The target is an ATP-binding protein from Cyanobacteriota.

Target sequence: MHNERPGQQSHLQVKTDLNAVTEVLQWFEEFTSSLLPHQLGSQCQLALVEGFTNAVRHAHHDLPPTTPIDLELKVFPDFLEMRIWDHGPPFDFQAKLQSLCQEECDPLEKEGGRGLIFMQQLTDELSYARLDDERNCLLMRKRR

Starting minibinder sequence: MEKLKEKIKDMLAILLSLVIDNEKFFKEIKKIYLEFVMIIAKGATEEELEEILDKLKDLYKKVKKDQ

A model of the two together, with the target as the first chain:
């Protein structure tokens, strides 16, 4: 049986303002506190904040502060799924990850690599893809 | 100012890789990371960034002693 329907889900839209991180944290806690084991929720929370920070500071760097960022949480039987949509320019995330992995000893010296490594360490699945001509979607999944 | 932020990011990444499977230390790094994000959001001072870096250095020493 291949049922991939979420048990519960929630959506939040905020503006391109890093101060909205407190709203994101409160929303995450309210949704997950009764649904996830504490440590799993804690790791997912950190990954979500890093993804949100990247949307504000990098993807939307040259965009107006009124530009929306959409966040979505879905709890599946086997994993938590988190999505962050941004309106930034297209970015070949997989190529960037591959370039960081090919370096012998120092991915941390490259600009921008630390956030990607941070999210990769906290999640079991990580991708970033252009959904349409207007938005990119960061997808993070963590096994339950 | 920007050099200090980059140093903090470097230490956060290093520490996360060392402590991700240790609940006690993971709790400590998460607290420092969220504190860092919040001060950046409101316009961090150099003094605030130095305090974050000091907390990370202290955590690193604790982690190394426990290995």
């Amino acid at each position: 049986m291949h049922n991939e329907r979420p048990g519960q889900q929630s959506h939040l839209q905020v503006k391109t303002d890093l101060n909205a991180v407190t709203e994101v944290l409160q929303w995450f806690e309210e949704f997950t506190s009764s649904l996830l084991p504490h440590q799993l929720g804690s790791q997912c929370q950190l990954a979500l904040v890093e993804g949100f920070t990247n949307a504000v500071r990098h993807a939307h760097h040259d965009l107006p502060p009124t530009t929306p960022i959409d966040l979505e949480l879905k709890v599946f039987p086997d994993f938590l799924e988190m999505r962050i949509w941004d309106h930034g320019p297209p970015f070949d995330f997989q190529a960037k990850l591959q370039s960081l992995c090919q370096e012998e000893c120092d991915p941390l010296e490259k600009e921008g690599g630390r956030g990607l490594i941070f999210m990769q360490q906290l999640t079991d699945e990580l991708s970033y893809a252009r959904l349409d001509d207007e938005r990119n979607c960061l997808l993070m999944r963590k096994r339950r | 100012m920007e050099k200090l932020k980059e140093k903090i990011k470097d230490m956060l990444a290093i520490l996360l890789s060392l402590v991700i499977d240790n609940e006690k230390f993971f709790k400590e790094i998460k607290k420092i990371y969220l504190e860092f994000v919040m001060i950046i959001a409101k316009g961090a001072t150099e003094e605030e960034l130095e305090e974050i870096l000091d907390k990370l250095k202290d955590l690193y020493k604790k982690v190394k002693k426990d290995q």

All structures and binding outcomes here are computed predictions, and none comes from measurement.

## Trial 1: D10->H

D10->H, in the binder's first helix, leaves predicted binding essentially unchanged. The aspartate forms a salt bridge with target R114. Histidine gives up that bridge but still touches R114, reaches target L108 and E109, and hydrogen bonds to the L108 backbone. Gains and losses may balance, and the starting design remains the parent sequence.

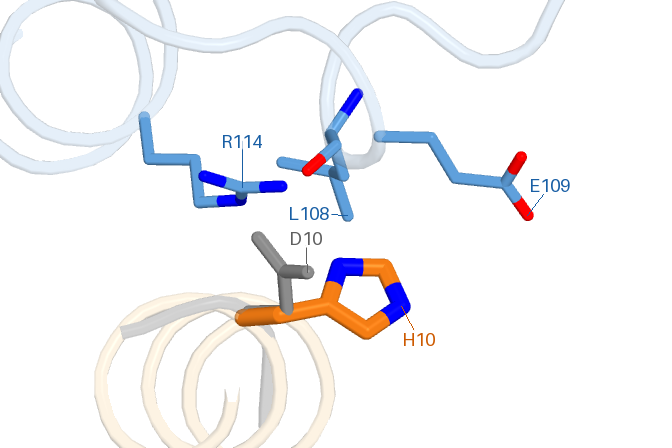
D10->H beside target L108, E109 and R114, with the old side chain gray, the new one orange and target residues blue. Dashes in these pictures mark polar contacts in a single prediction; a bond that most other predictions lack is treated as absent in the text.

## Trial 2: K5->E/I40->L

With K5->E/I40->L, predicted binding is improved, and this variant becomes the parent sequence. In helix 1, binder K5 places a positive charge near target R57, whereas glutamate forms a salt bridge with it. In helix 2, binder position 40 exchanges contact with target L18 for contact with R57. Turning repulsion into attraction is a plausible explanation, but neither replacement is tested alone.

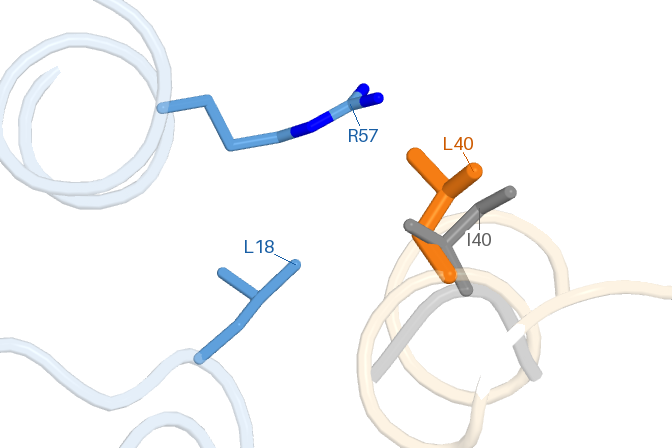
I40->L with target L18 and R57.

## Trial 3: E23->H/F26->V

The helix 2 pair E23->H/F26->V ranks lower than the parent sequence and is dropped. Histidine preserves the contact with target Q39. Binder F26 rests against target S42, Q43, L46 and L122, while the smaller valine only grazes the first three. Lost aromatic bulk is the likely cost, although the two effects are not separated.

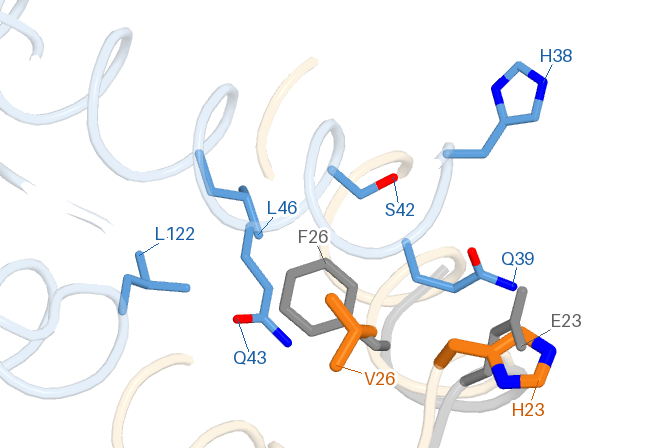
E23->H/F26->V with target Q39, S42, Q43, L46 and L122.

## Trial 4: L34->E

Predicted binding is weaker with L34->E in helix 2, so leucine stays. It lies against target L25 and V49, whereas glutamate only brushes target L25 and Q45. Binder K30 and Y33 each lose a hydrogen bond as well. A charged group appears poorly suited to this nonpolar patch.

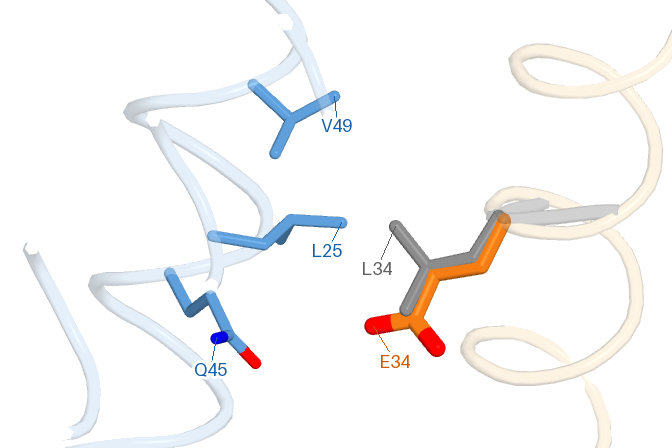
L34->E near target L25, Q45 and V49.

## Trial 5: K3->E/I14->A

K3->E/I14->A, in helix 1, ranks about level with the parent sequence and is not retained. Binder position 3 has no persistent target contact with either charge. At position 14, isoleucine only skims target L108 in this parent, and alanine sits against target P107 and L108, suggesting that a large side chain is unnecessary here.

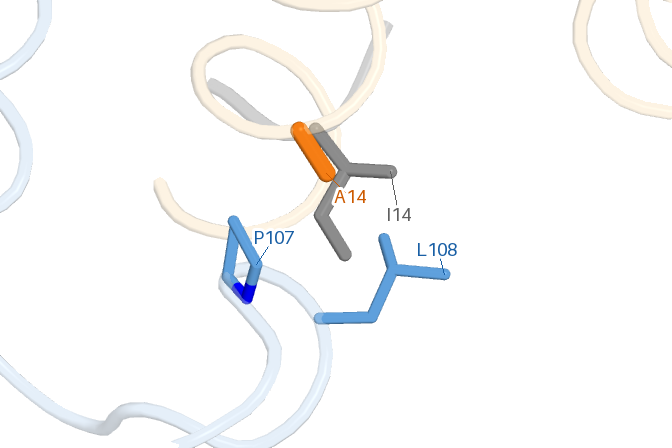
I14->A beside target P107 and L108.

## Trial 6: A13->V

The single replacement A13->V in helix 1 scores above the parent sequence and is carried forward. Alanine touches only target R114. Valine keeps that contact and reaches target I117, and its backbone hydrogen bonds to target Q121. Binder K9 and I20 also gain contacts with target R114 and Q43, respectively. The larger, branched side chain probably fills space that alanine leaves open.

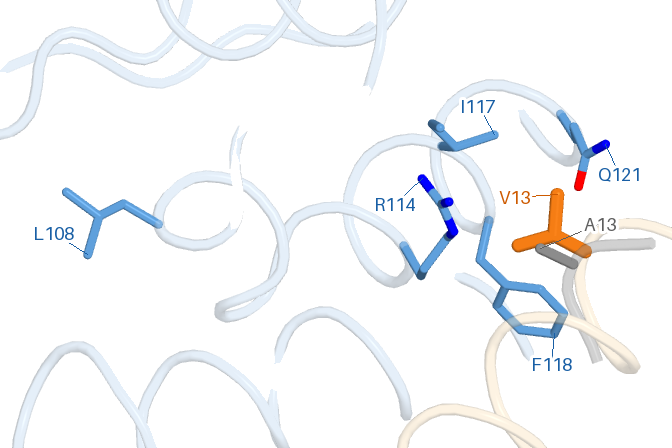
A13->V among target R114, I117, F118 and Q121.

## Trial 7: D66->A

Against the new parent sequence, D66->A makes no clear difference to predicted binding and is set aside. Neither side chain at this helix 3 position steadily engages the target. Elsewhere, binder K9 trades its proximity to target R57 for a salt bridge with target E50, without evident benefit.

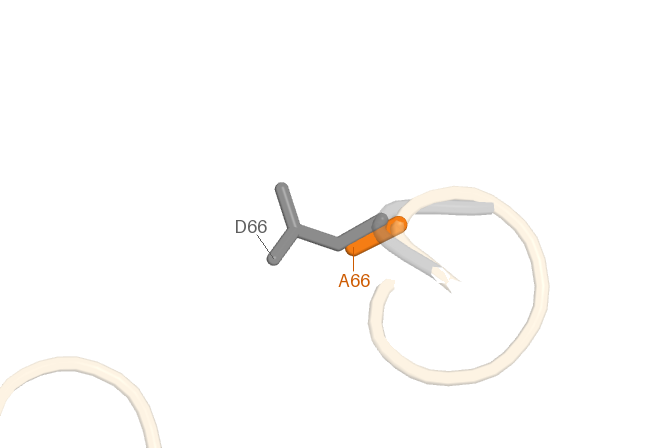
D66->A, with no target residue near enough to draw.

## Trial 8: E6->T/Y33->I

E6->T/Y33->I reduces predicted binding and is discarded. Binder Y33, in helix 2, contacts target L46, V49, E50 and F118 and hydrogen bonds to both the side chain and backbone of E50. Isoleucine retains only L46 and F118. Threonine at binder position 6 adds a glancing contact with target R114. Losing the tyrosine's ring and hydroxyl is the likelier cause, though it is not isolated.

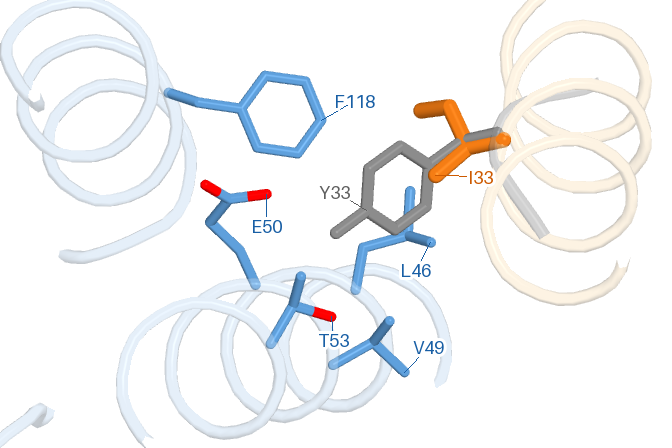
Y33->I with target L46, V49, E50, T53 and F118.

## Trial 9: L16->R

Predicted binding holds roughly steady with L16->R in helix 1, and the parent sequence stands. Leucine contacts target F118, Q121 and L122. Arginine keeps the first two and hydrogen bonds to target Q43, while I20 in the binder's loop loses its hold on Q43. Arginine's long aliphatic stem may partly substitute for leucine.

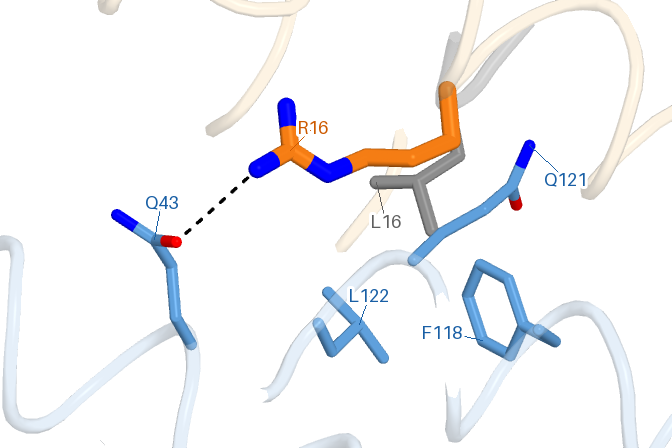
L16->R near target Q43, F118, Q121 and L122.

## Trial 10: K9->G

K9->G, in helix 1, scores about the same as the parent sequence and is not adopted. Glycine removes a positive charge close to target R57 but also most of the contact with target R114. These effects may cancel, or both may be minor.

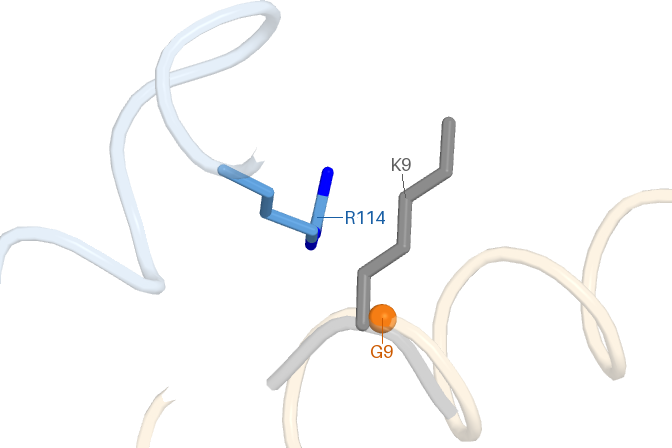
K9->G beside target R114.

## Trial 11: E6->N/K65->A

The ranking is effectively unchanged by E6->N/K65->A, so neither replacement is kept. Asparagine in helix 1 meets target R114, where glutamate has no lasting contact. Binder position 65, in helix 3, makes no stable target contact before or after.

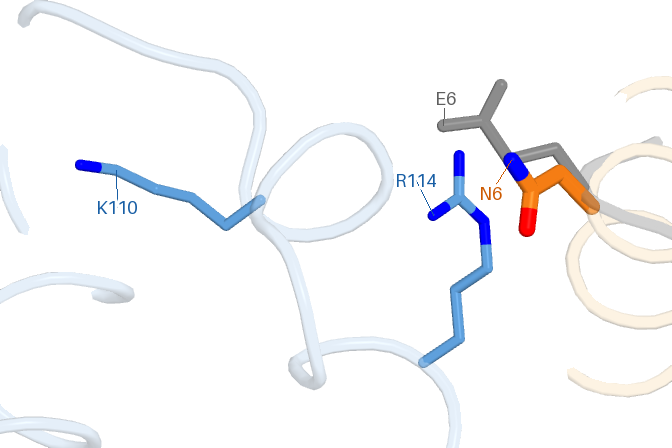
E6->N with target K110 and R114.

## Trial 12: E23->S/F26->Y

E23->S/F26->Y scores below the parent sequence and is dropped. Serine still touches target Q39. Binder F26 spans target Q39, S42, Q43, L46 and L122 in this parent, but tyrosine engages only Q43, with a hydrogen bond, and binder I20 loses its Q43 contacts. The hydroxyl may draw the ring away from the target leucines, although a contribution from position 23 cannot be excluded.

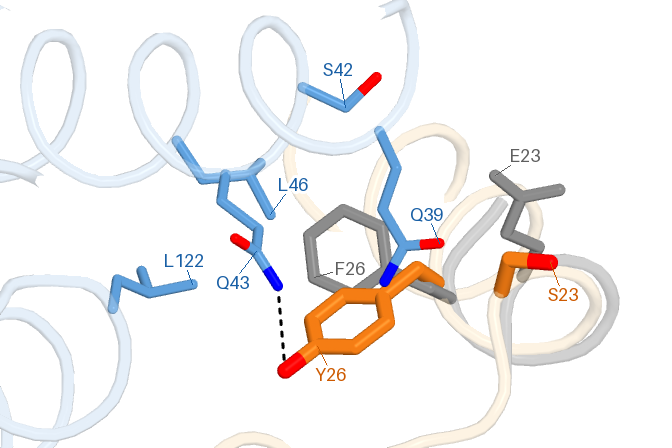
E23->S/F26->Y with target Q39, S42, Q43, L46 and L122.

## Trial 13: E6->N/K9->G

The combination E6->N/K9->G leaves predicted binding much the same and is not carried forward. Asparagine now touches target R114 and hydrogen bonds to it through both backbone and side chain, while glycine retains only faint contact with that arginine. The added bonds bring no evident net advantage.

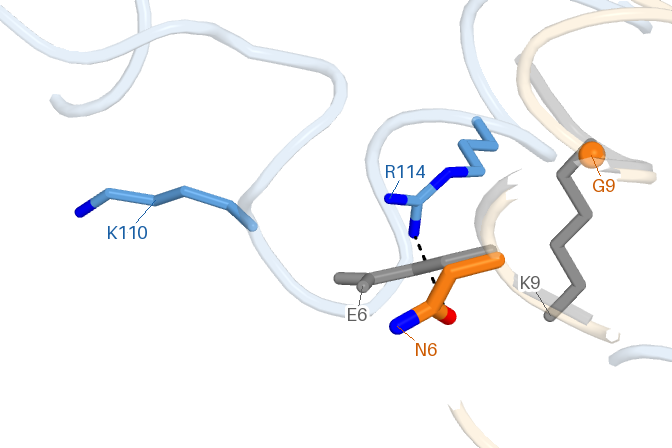
E6->N/K9->G near target K110 and R114.

## Trial 14: E6->N

On its own, E6->N also ranks alongside the parent sequence, which is retained. Asparagine again supplies a contact with target R114 that glutamate lacks. Together with trials 11 and 13, this suggests that the contact contributes little.

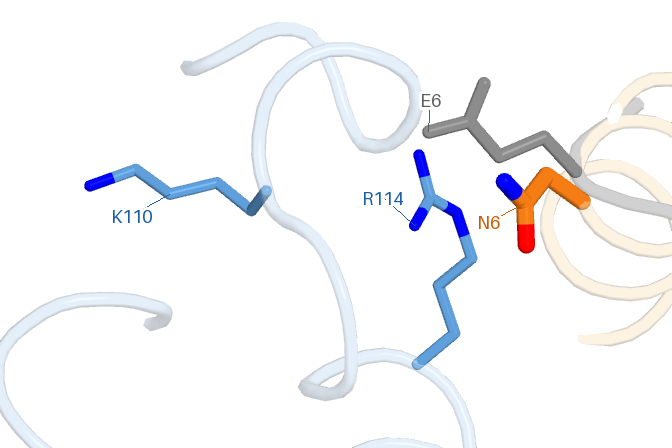
E6->N beside target K110 and R114.

## Trial 15: F26->N/A41->L

F26->N/A41->L, in helix 2, ranks far worse than the parent sequence and is rejected. Asparagine reduces phenylalanine's broad footprint to marginal contact with target Q39 and Q43. At binder position 41, leucine keeps target L18 and N19 and adds V21, but the backbone hydrogen bond to N19 disappears. Lost nonpolar contact at 26, crowding at 41, or both could explain the large drop.

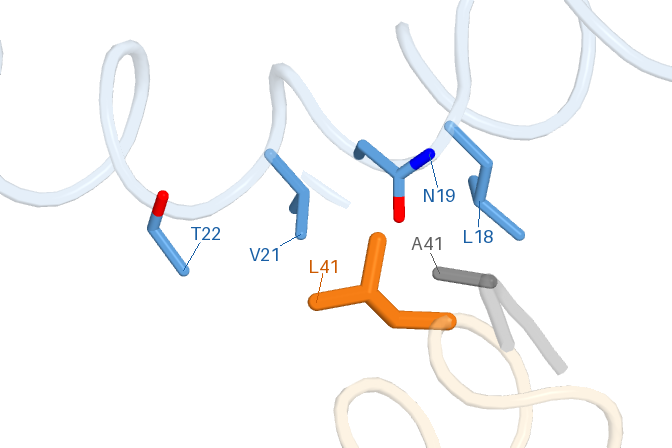
A41->L among target L18, N19, V21 and T22.

## Trial 16: K27->Q

With K27->Q in helix 2, predicted binding is about unchanged, and lysine stays. Lysine only brushes target H38, while glutamine hydrogen bonds to target S42. The backbone hydrogen bond between binder I20 and target Q43 is lost, possibly offsetting that gain.

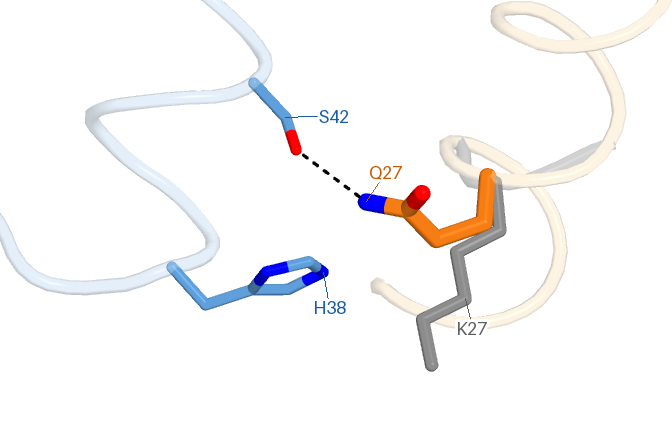
K27->Q with target H38 and S42.

## Trial 17: K27->T

K27->T scores on a par with the parent sequence and is not kept. Threonine has no consistent target contact, so lysine's light touch on target H38 appears dispensable.

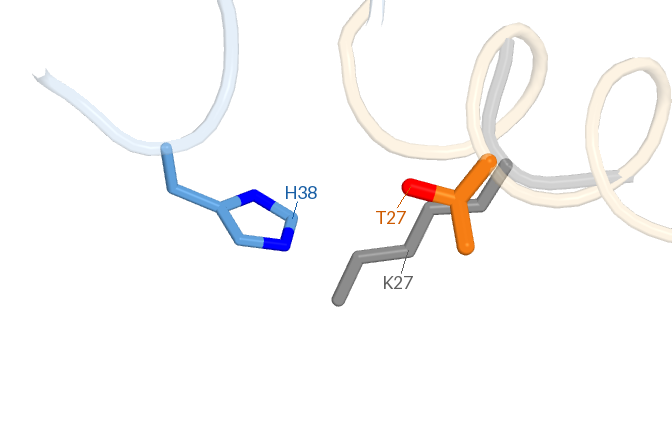
K27->T near target H38.

## Final design and interface preferences

The best design overall is the parent sequence established in trial 6, carrying K5->E/A13->V/I40->L. It ranks better than the starting design, and its interface is predicted with confidence.

Final sequence: MEKLEEKIKDMLVILLSLVIDNEKFFKEIKKIYLEFVMILAKGATEEELEEILDKLKDLYKKVKKDQ

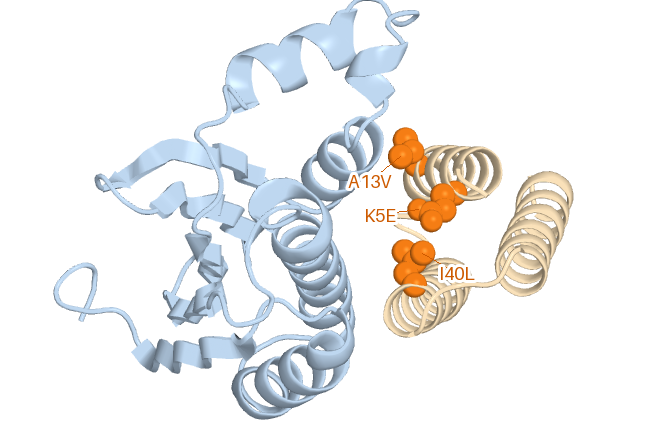
The final complex, with the target pale blue, the binder pale orange and the side chains changed by K5->E/A13->V/I40->L as orange spheres.

The predictions favor a largely nonpolar face on binder helices 1 and 2, supported by matched polar groups. In helix 1, they favor valine over alanine at position 13, against target R114 and I117, the only improvement traced to a single replacement. Near target R57, they favor an acidic residue at binder position 5 together with leucine at 40.

In helix 2, the preferred binder residues are phenylalanine at 26 against target L46 and L122, tyrosine at 33 spanning target L46, V49, E50 and F118, and leucine at 34 against target L25 and V49. Binder A41 keeps a backbone hydrogen bond to target N19. Binder K30, V37 and M38 also line the interface but are never varied.

The predictions argue against an acidic residue at binder position 34 and, on the evidence of paired replacements, against smaller or more polar residues at 26, loss of the tyrosine at 33 and added bulk at 41. Binder positions 3, 9, 10, 14, 16, 27, 65 and 66 tolerate the replacements tried, as position 6 does asparagine, but new hydrogen bonds from these sites do not improve predicted binding.